# Designing an antibody Fv against a DUF6673 domain-containing protein

The binder covers a helical surface on its target, a DUF6673 domain-containing protein. One stretch of this surface carries leucines, polar residues and a neighbouring glutamate and arginine, while another is rich in aromatic side chains.

Target sequence: MRINGVELPLDLYDLETAGRVQKALCNLSQELGALERKDVDWCESLREQMGAICRFFDTAFGKGTARRLFGRRQNLRSGYDAVNEFFRAFYEIRSRPDML

Starting design: VH: QVQLLESGGKLVKPGGSLRLSCAASGFDFQLFSMIWIRQAPGKGLEWISYIDNLNGNTIYADSLMGRFTISRDNAKNSLYLQMNSLRTEDTAVYYCARADKVAGGGGSTSESLYHWGQGTLVTVSS VL: DIVMTQSPLSLPVTPGEPASISCRSSQSLVDSDGDNKLEWYLQKPGQSPQLLIYLASNRASGVPDRFSGSGSGTDFTLKISRVEAEDAGVYYCMQNLEKPWTFGGGTKVEIK

Folding the sequences together gives this model.
Amino acid sequence: MRINGVELPLDLYDLETAGRVQKALCNLSQELGALERKDVDWCESLREQMGAICRFFDTAFGKGTARRLFGRRQNLRSGYDAVNEFFRAFYEIRSRPDML
Amino acid sequence: QVQLLESGGKLVKPGGSLRLSCAASGFDFQLFSMIWIRQAPGKGLEWISYIDNLNGNTIYADSLMGRFTISRDNAKNSLYLQMNSLRTEDTAVYYCARADKVAGGGGSTSESLYHWGQGTLVTVSS
Amino acid sequence: DIVMTQSPLSLPVTPGEPASISCRSSQSLVDSDGDNKLEWYLQKPGQSPQLLIYLASNRASGVPDRFSGSGSGTDFTLKISRVEAEDAGVYYCMQNLEKPWTFGGGTKVEIK
Repeated sequence: MRINGVELPLDLYDLETAGRVQKALCNLSQELGALERKDVDWCESLREQMGAICRFFDTAFGKGTARRLFGRRQNLRSGYDAVNEFFRAFYEIRSRPDML
Repeated sequence: QVQLLESGGKLVKPGGSLRLSCAASGFDFQLFSMIWIRQAPGKGLEWISYIDNLNGNTIYADSLMGRFTISRDNAKNSLYLQMNSLRTEDTAVYYCARADKVAGGGGSTSESLYHWGQGTLVTVSS
Repeated sequence: DIVMTQSPLSLPVTPGEPASISCRSSQSLVDSDGDNKLEWYLQKPGQSPQLLIYLASNRASGVPDRFSGSGSGTDFTLKISRVEAEDAGVYYCMQNLEKPWTFGGGTKVEIK
């Protein structure tokens, strides 16, 4: 799949790739859930959300992926848009008859 | 803010069917497993069904005997419970809950019910 | 299914006094990593349940430090060091070691 002009191979038939993706999704879920329970100011909440998204892409696709996707100027909308693009591709593959 | 809102509870006759909904807001719904729990009037809590967010795998309490179906629609941020062949013992307040992953000291991951809806009352009576 | 047994069924408490609630499981709740998969919930009158304790002894976010969980294996205890009026309600233990997850029968804490 392609996100922000970056090609990100998503071969869920490869067991190591499937394992990394599952771990990355579990970590993102845990981090965002835990953040909701922290007493942090609004700006810090945005930064921590973006950090969790960056770690998600680096875990799923390798170190340096988030830098390639977002650069140094991080925007939380761009972060969530990238996550939504990932999920669109992920669920398409997971819905194939030979994947079930 | 995380919000879960159940709807669809009403009076139905035994043998009838009913579909409950749970509307989610304030969080990325597709990241979380979801659960239905019920409480009969004046009774305790009963876990009834679970749907994960990764594979859509479902698990049911044995007491349901295949009469209920959990499903989710991530595009609508919604969880559903289809209830068929209703019996008087299905009379309860039905809660939806979000399963949050928490970490244990040994590195295990557990799921805890940090967020519950307010519940919707289903009454099964002649 | 893992059976969860709570005692007492009803617990009248004077404000400022300690309270203790017991939960016993029909089998060990220790997982392969050594964690006890036992949680405590409070349902205040007219409210949905709220998480108090996860993994036997960890306080959930926002839970006052007067609440503590202890125990392992099959025997677990919830303690309230000094009960306040807002602590009234029904307390449930729950195992989440294996599905179906199962609850104890509840302990109703009443403020006298």

Residues are numbered sequentially along each chain, and binder residues are marked VH or VL. All structures and binding effects here are inferred by computation, not measured. Each round is compared with the template, the best design so far.

## Round 1: VH Arg98→Asn

This replacement is predicted to be strongly deleterious. In the template, VH Arg98 of CDR-H3 forms a salt bridge with target Glu36, although it also lies near the like-charged target Arg37. The variant has no reliable bound structure, plausibly because the short, neutral asparagine cannot keep that bridge.

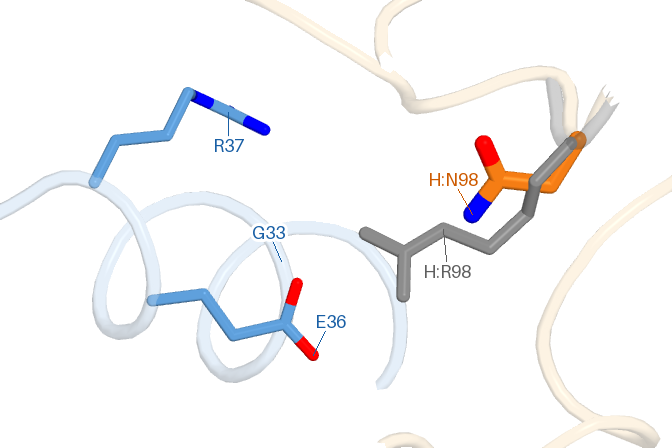
VH Arg98→Asn laid onto the template's pose, with the old side chain gray, the new one orange, and target Gly33, Glu36 and Arg37 blue. Dashes in these pictures mark polar contacts in a single prediction; the discussion ignores those that don't recur across predictions.

## Round 2: VH Leu31→Met and VH Tyr114→Trp

By the model, this double variant is far less likely to bind. VH Leu31 of CDR-H1 nestles against target Leu28, Ser29 and Phe87, and VH Tyr114 of CDR-H3 rests on target Arg37. A longer chain or a larger ring may fit poorly, but the variant cannot be placed with confidence, and neither replacement can be singled out.

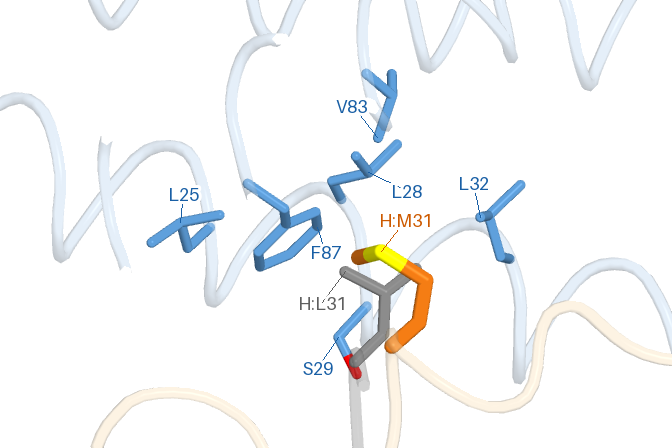
VH Leu31→Met among target Leu28, Ser29 and Phe87.

## Round 3: VH Leu54→Gln

Glutamine here is expected to reduce affinity sharply. VH Leu54 of CDR-H2 lies against target Gln22 and Leu25. No dependable complex emerges for the variant; a polar amide is probably a poor partner for the target's leucine.

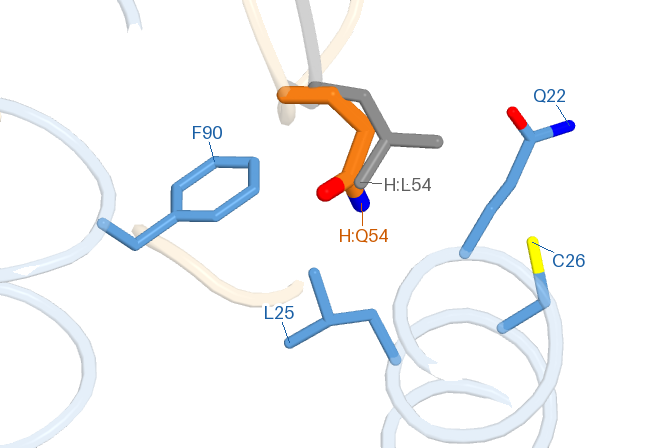
VH Leu54→Gln overlaid on the template's pose, with target Gln22, Leu25, Cys26 and Phe90.

## Round 4: VH Asn55→Glu

The change is predicted to be neutral and is not kept. VH Asn55 of CDR-H2 only grazes target Arg94, and glutamate brushes both that residue and target Gln22. Opposite charges are now close, yet no salt bridge forms.

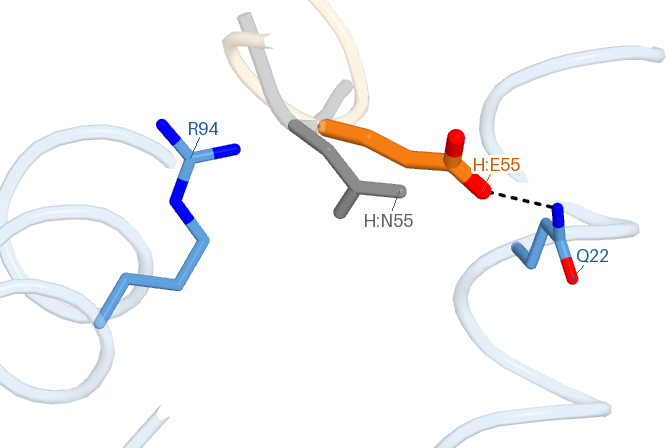
VH Asn55→Glu near target Gln22 and Arg94.

## Round 5: VH Leu31→Phe

The model makes this variant much less likely to bind. Besides its side-chain packing, VH Leu31 makes a backbone hydrogen bond to target Ser29. Phenylalanine is also hydrophobic but leaves the binding mode uncertain, which suggests that size and shape matter at this site.

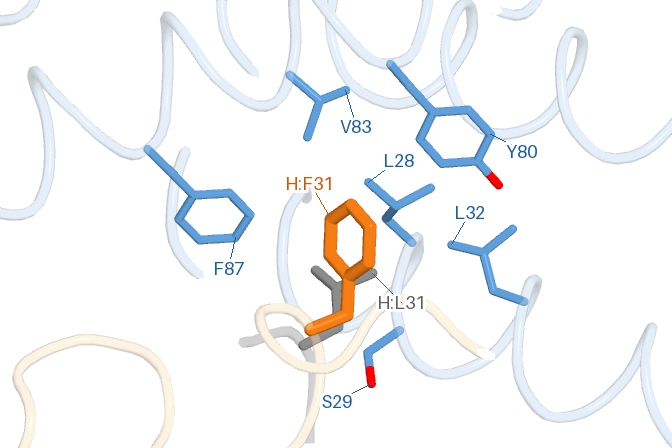
VH Leu31→Phe with target Leu28, Ser29, Leu32 and Phe87.

## Round 6: VH Gln30→Val

Affinity is expected to stay about the same, so the template stands. VH Gln30 of CDR-H1 hydrogen-bonds to target Asn84 and leans on target Phe87. Valine keeps only the contact with the ring, so the hydrogen bond appears dispensable.

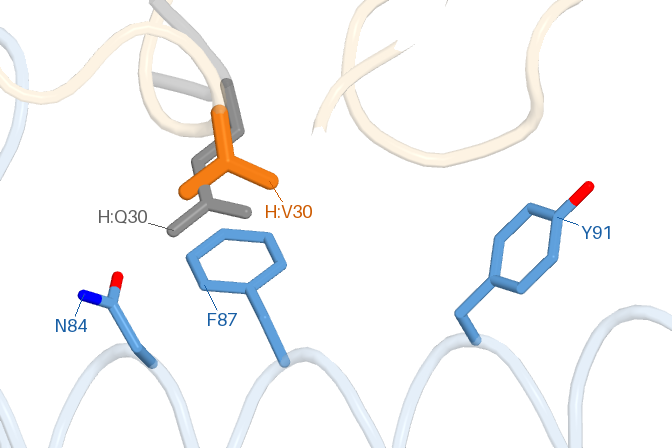
VH Gln30→Val beside target Asn84, Phe87 and Tyr91.

## Round 7: VL Lys37→Leu

This replacement is predicted to be beneficial, and it enters the template. Neither lysine nor leucine at this CDR-L1 position makes a consistent contact with the target. A positive charge is removed, but the contacts do not explain the gain.

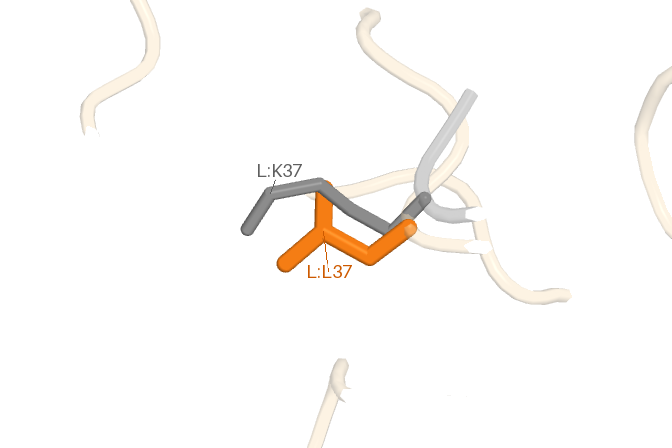
VL Lys37→Leu, with no target residue close enough to draw.

## Round 8: VH Val102→Glu

A large loss of affinity is expected. VH Val102 of CDR-H3 has no lasting contact with the target, and the glutamate variant yields no trustworthy complex. The new charge might disturb the loop, though the contacts offer no explanation.

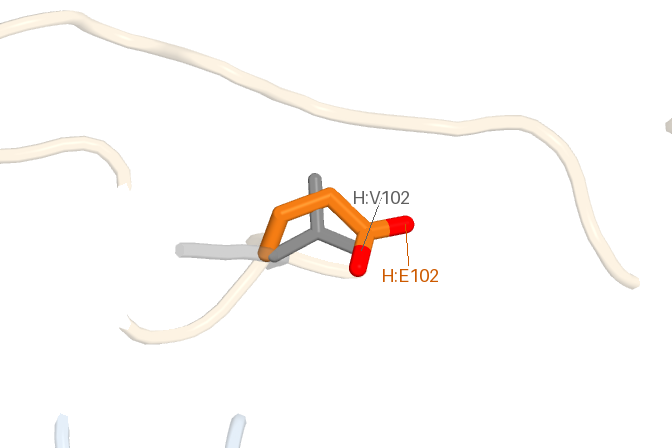
VH Val102→Glu laid onto the template's pose, with no target residue near enough to show.

## Round 9: VH Arg98→Lys

With lysine, the design is less likely to bind, by the model. The salt bridge to target Glu36 survives, and the close approach to the like-charged target Arg37 disappears. Elsewhere, VH Phe32 settles against target Ser29, while VH Leu31 loses its backbone hydrogen bond to that serine. Charge alone seems insufficient: arginine may also help hold CDR-H1 in place.

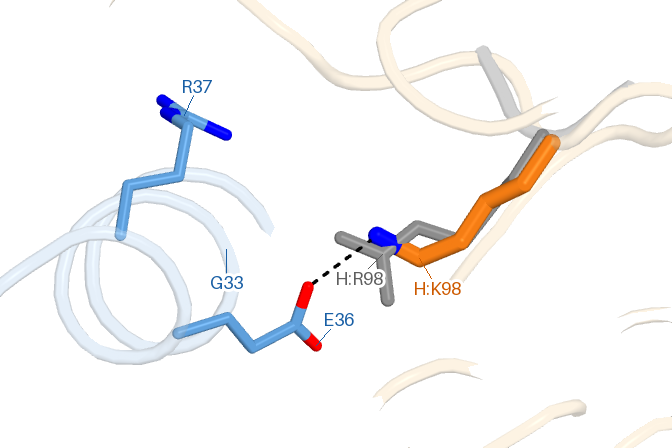
VH Arg98→Lys with target Gly33, Glu36 and Arg37.

## Round 10: VH Asn55→Asp

Aspartate is predicted to be highly deleterious. The template's asparagine only skims target Arg94, and the variant has no well-defined pose to inspect. Since glutamate is tolerated in round 4, negative charge alone is an unlikely cause. Holding that charge closer to the backbone may unsettle CDR-H2.

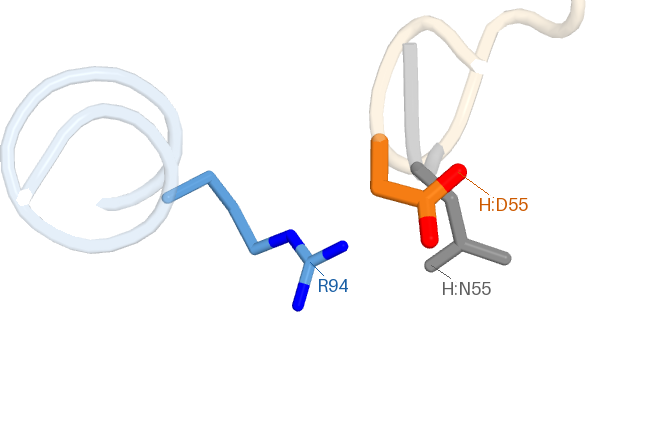
VH Asn55→Asp superimposed on the template's pose, near target Arg94.

## Round 11: VH Gln30→Asp

This change is expected to reduce affinity greatly. Glutamine and the tolerated valine both lie against target Phe87, whereas aspartate gives no convincing complex. A short carboxylate is costly to strip of water and probably suits that aromatic surface poorly.

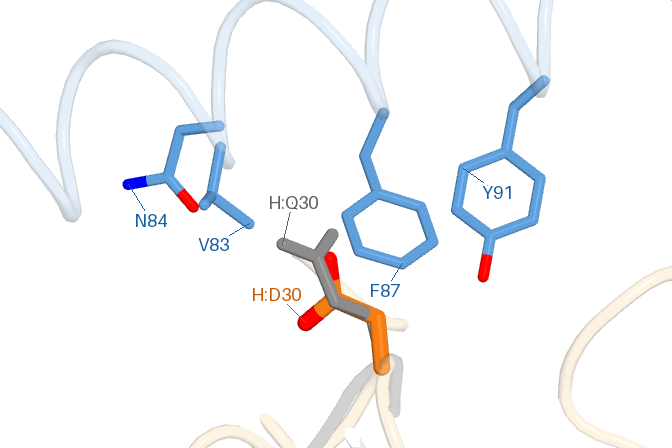
VH Gln30→Asp laid onto the template's pose, with target Val83, Asn84, Phe87 and Tyr91.

## Round 12: VL Ser61→Glu

The variant is about as likely to bind as the template, by the model, and is not carried forward. VL Ser61 of CDR-L2 touches target Arg37 and hydrogen-bonds to its backbone. Glutamate stays in contact but trades the hydrogen bond for a salt bridge, apparently an even exchange.

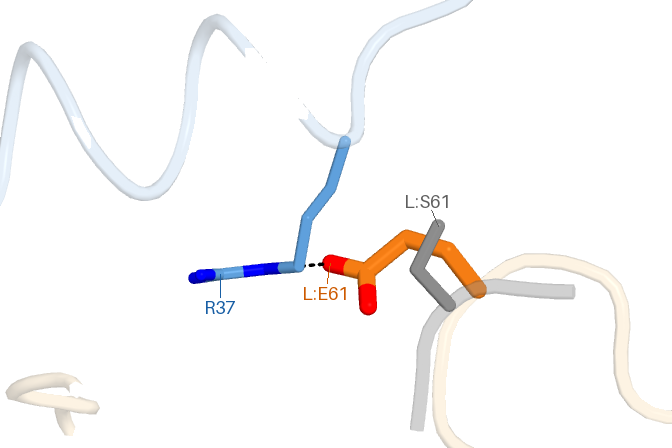
VL Ser61→Glu next to target Arg37.

## Round 13: VH Asp28→Glu and VH Val102→Glu

Together these replacements are expected to enhance affinity, and both join the template. VH Asp28 of CDR-H1 makes only glancing contact with target Tyr80, Val83 and Asn84, while the longer glutamate packs against that tyrosine. VH Glu102 just reaches target Gln30.

Because VH Val102→Glu alone is predicted to be strongly deleterious in round 8, the new packing at VH position 28 plausibly makes the difference. VH Asp28→Glu is not tested alone, however, and the two effects need not simply add.

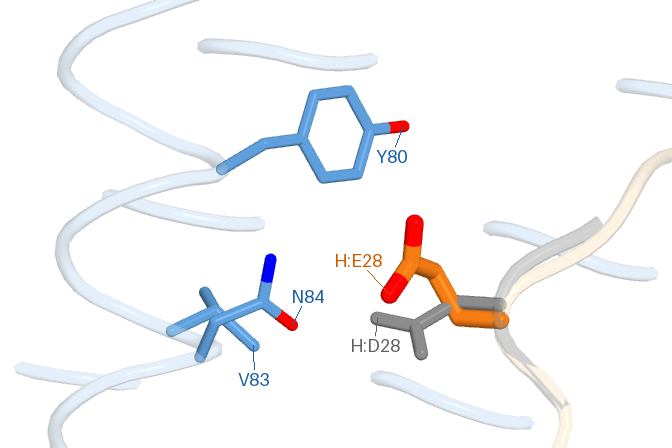
VH Asp28→Glu with target Tyr80, Val83 and Asn84.

## Round 14: VH Phe27→Asn

The predicted effect is severely deleterious. VH Phe27 of CDR-H1 has only marginal contact with target Glu36, yet replacing it rearranges the interface. The asparagine lies against target Tyr80, while VH Glu28 loses that contact and sits near the like-charged target Glu36. VH Val2 gains a contact with the same glutamate, but VH Gln30 loses its packing and backbone hydrogen bond with target Tyr91. The phenylalanine probably supports the loop's shape.

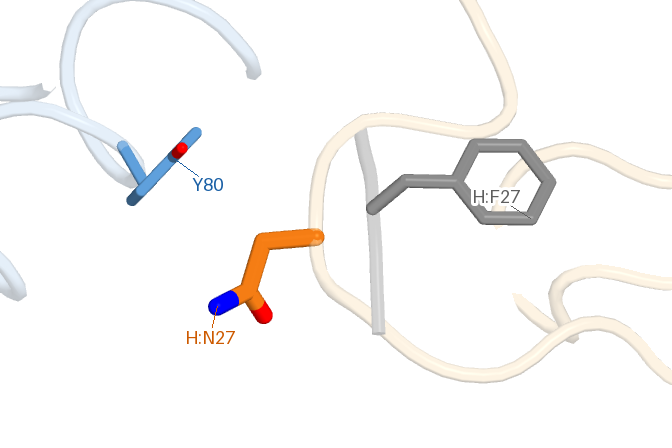
VH Phe27→Asn near target Tyr80, with the old binder laid onto the new pose.

## Round 15: VH Gln30→Leu and VH Tyr114→Gln

Binding becomes far less likely, by the model. In the template, VH Gln30 engages target Asn84, Phe87 and Tyr91, and VH Tyr114 lies along target Arg37. Losing an aromatic ring beside an arginine could be costly, but with two changes and no reliable structure, the cause stays open.

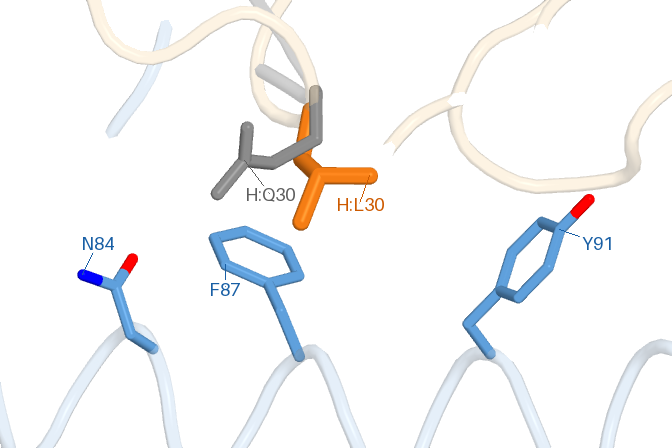
VH Gln30→Leu beside target Asn84, Phe87 and Tyr91.

## Round 16: VH Glu28→Phe

Phenylalanine is predicted to be beneficial and is kept. Where glutamate packs only against target Tyr80, the ring meets target Leu32, Tyr80, Val83 and Phe87. It spans both helical stretches, and likely covers this hydrophobic patch better than a charged side chain can.

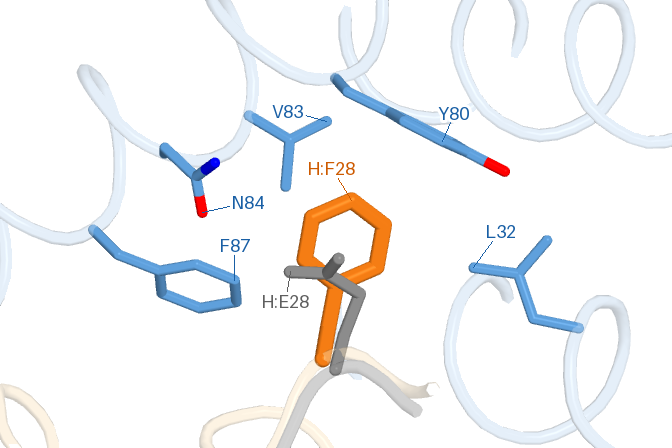
VH Glu28→Phe among target Leu32, Tyr80, Val83 and Phe87.

## The resulting design: VH Asp28→Phe, VH Val102→Glu and VL Lys37→Leu

The best design comes from round 16 and, by the model, is far more likely to bind than the starting Fv.

Final sequence: VH: QVQLLESGGKLVKPGGSLRLSCAASGFFFQLFSMIWIRQAPGKGLEWISYIDNLNGNTIYADSLMGRFTISRDNAKNSLYLQMNSLRTEDTAVYYCARADKEAGGGGSTSESLYHWGQGTLVTVSS VL: DIVMTQSPLSLPVTPGEPASISCRSSQSLVDSDGDNLLEWYLQKPGQSPQLLIYLASNRASGVPDRFSGSGSGTDFTLKISRVEAEDAGVYYCMQNLEKPWTFGGGTKVEIK

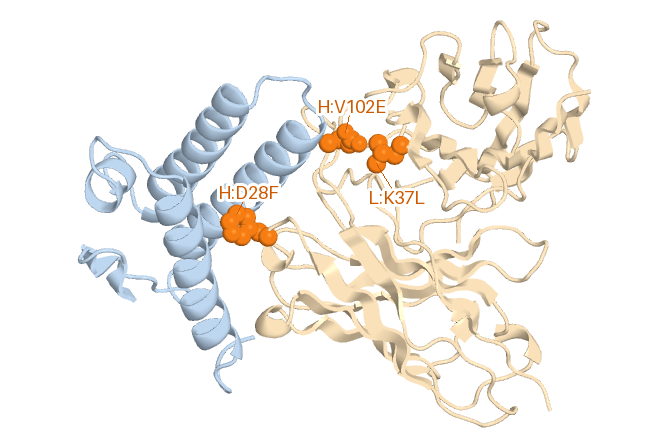
The whole final complex, with the target pale blue, the binder pale orange and the side chains that differ from the start as orange spheres.

## What this target wants from a binder

The predictions favor hydrophobic coverage from CDR-H1 and CDR-H2. An aromatic ring at VH 28 suits target Leu32, Tyr80, Val83 and Phe87. Leucine is preferred at VH 31, against target Leu28 and Phe87, and at VH 54, against target Leu25. VH 30 accepts glutamine or valine beside target Phe87.

At the charged patch, the favored design pairs VH Arg98 with target Glu36 and VH Asp100 with target Arg37, with VH Tyr114 alongside. Of these three binder residues, only the arginine is tested on its own. Away from the main contacts, the predictions favor VL Leu37 and keeping VH Phe27.

They argue against phenylalanine at VH 31, a polar amide at VH 54, aspartate at VH 30 or VH 55, and even a conservative lysine at VH 98. VH Glu102 is supported only in the company of a replacement at VH 28.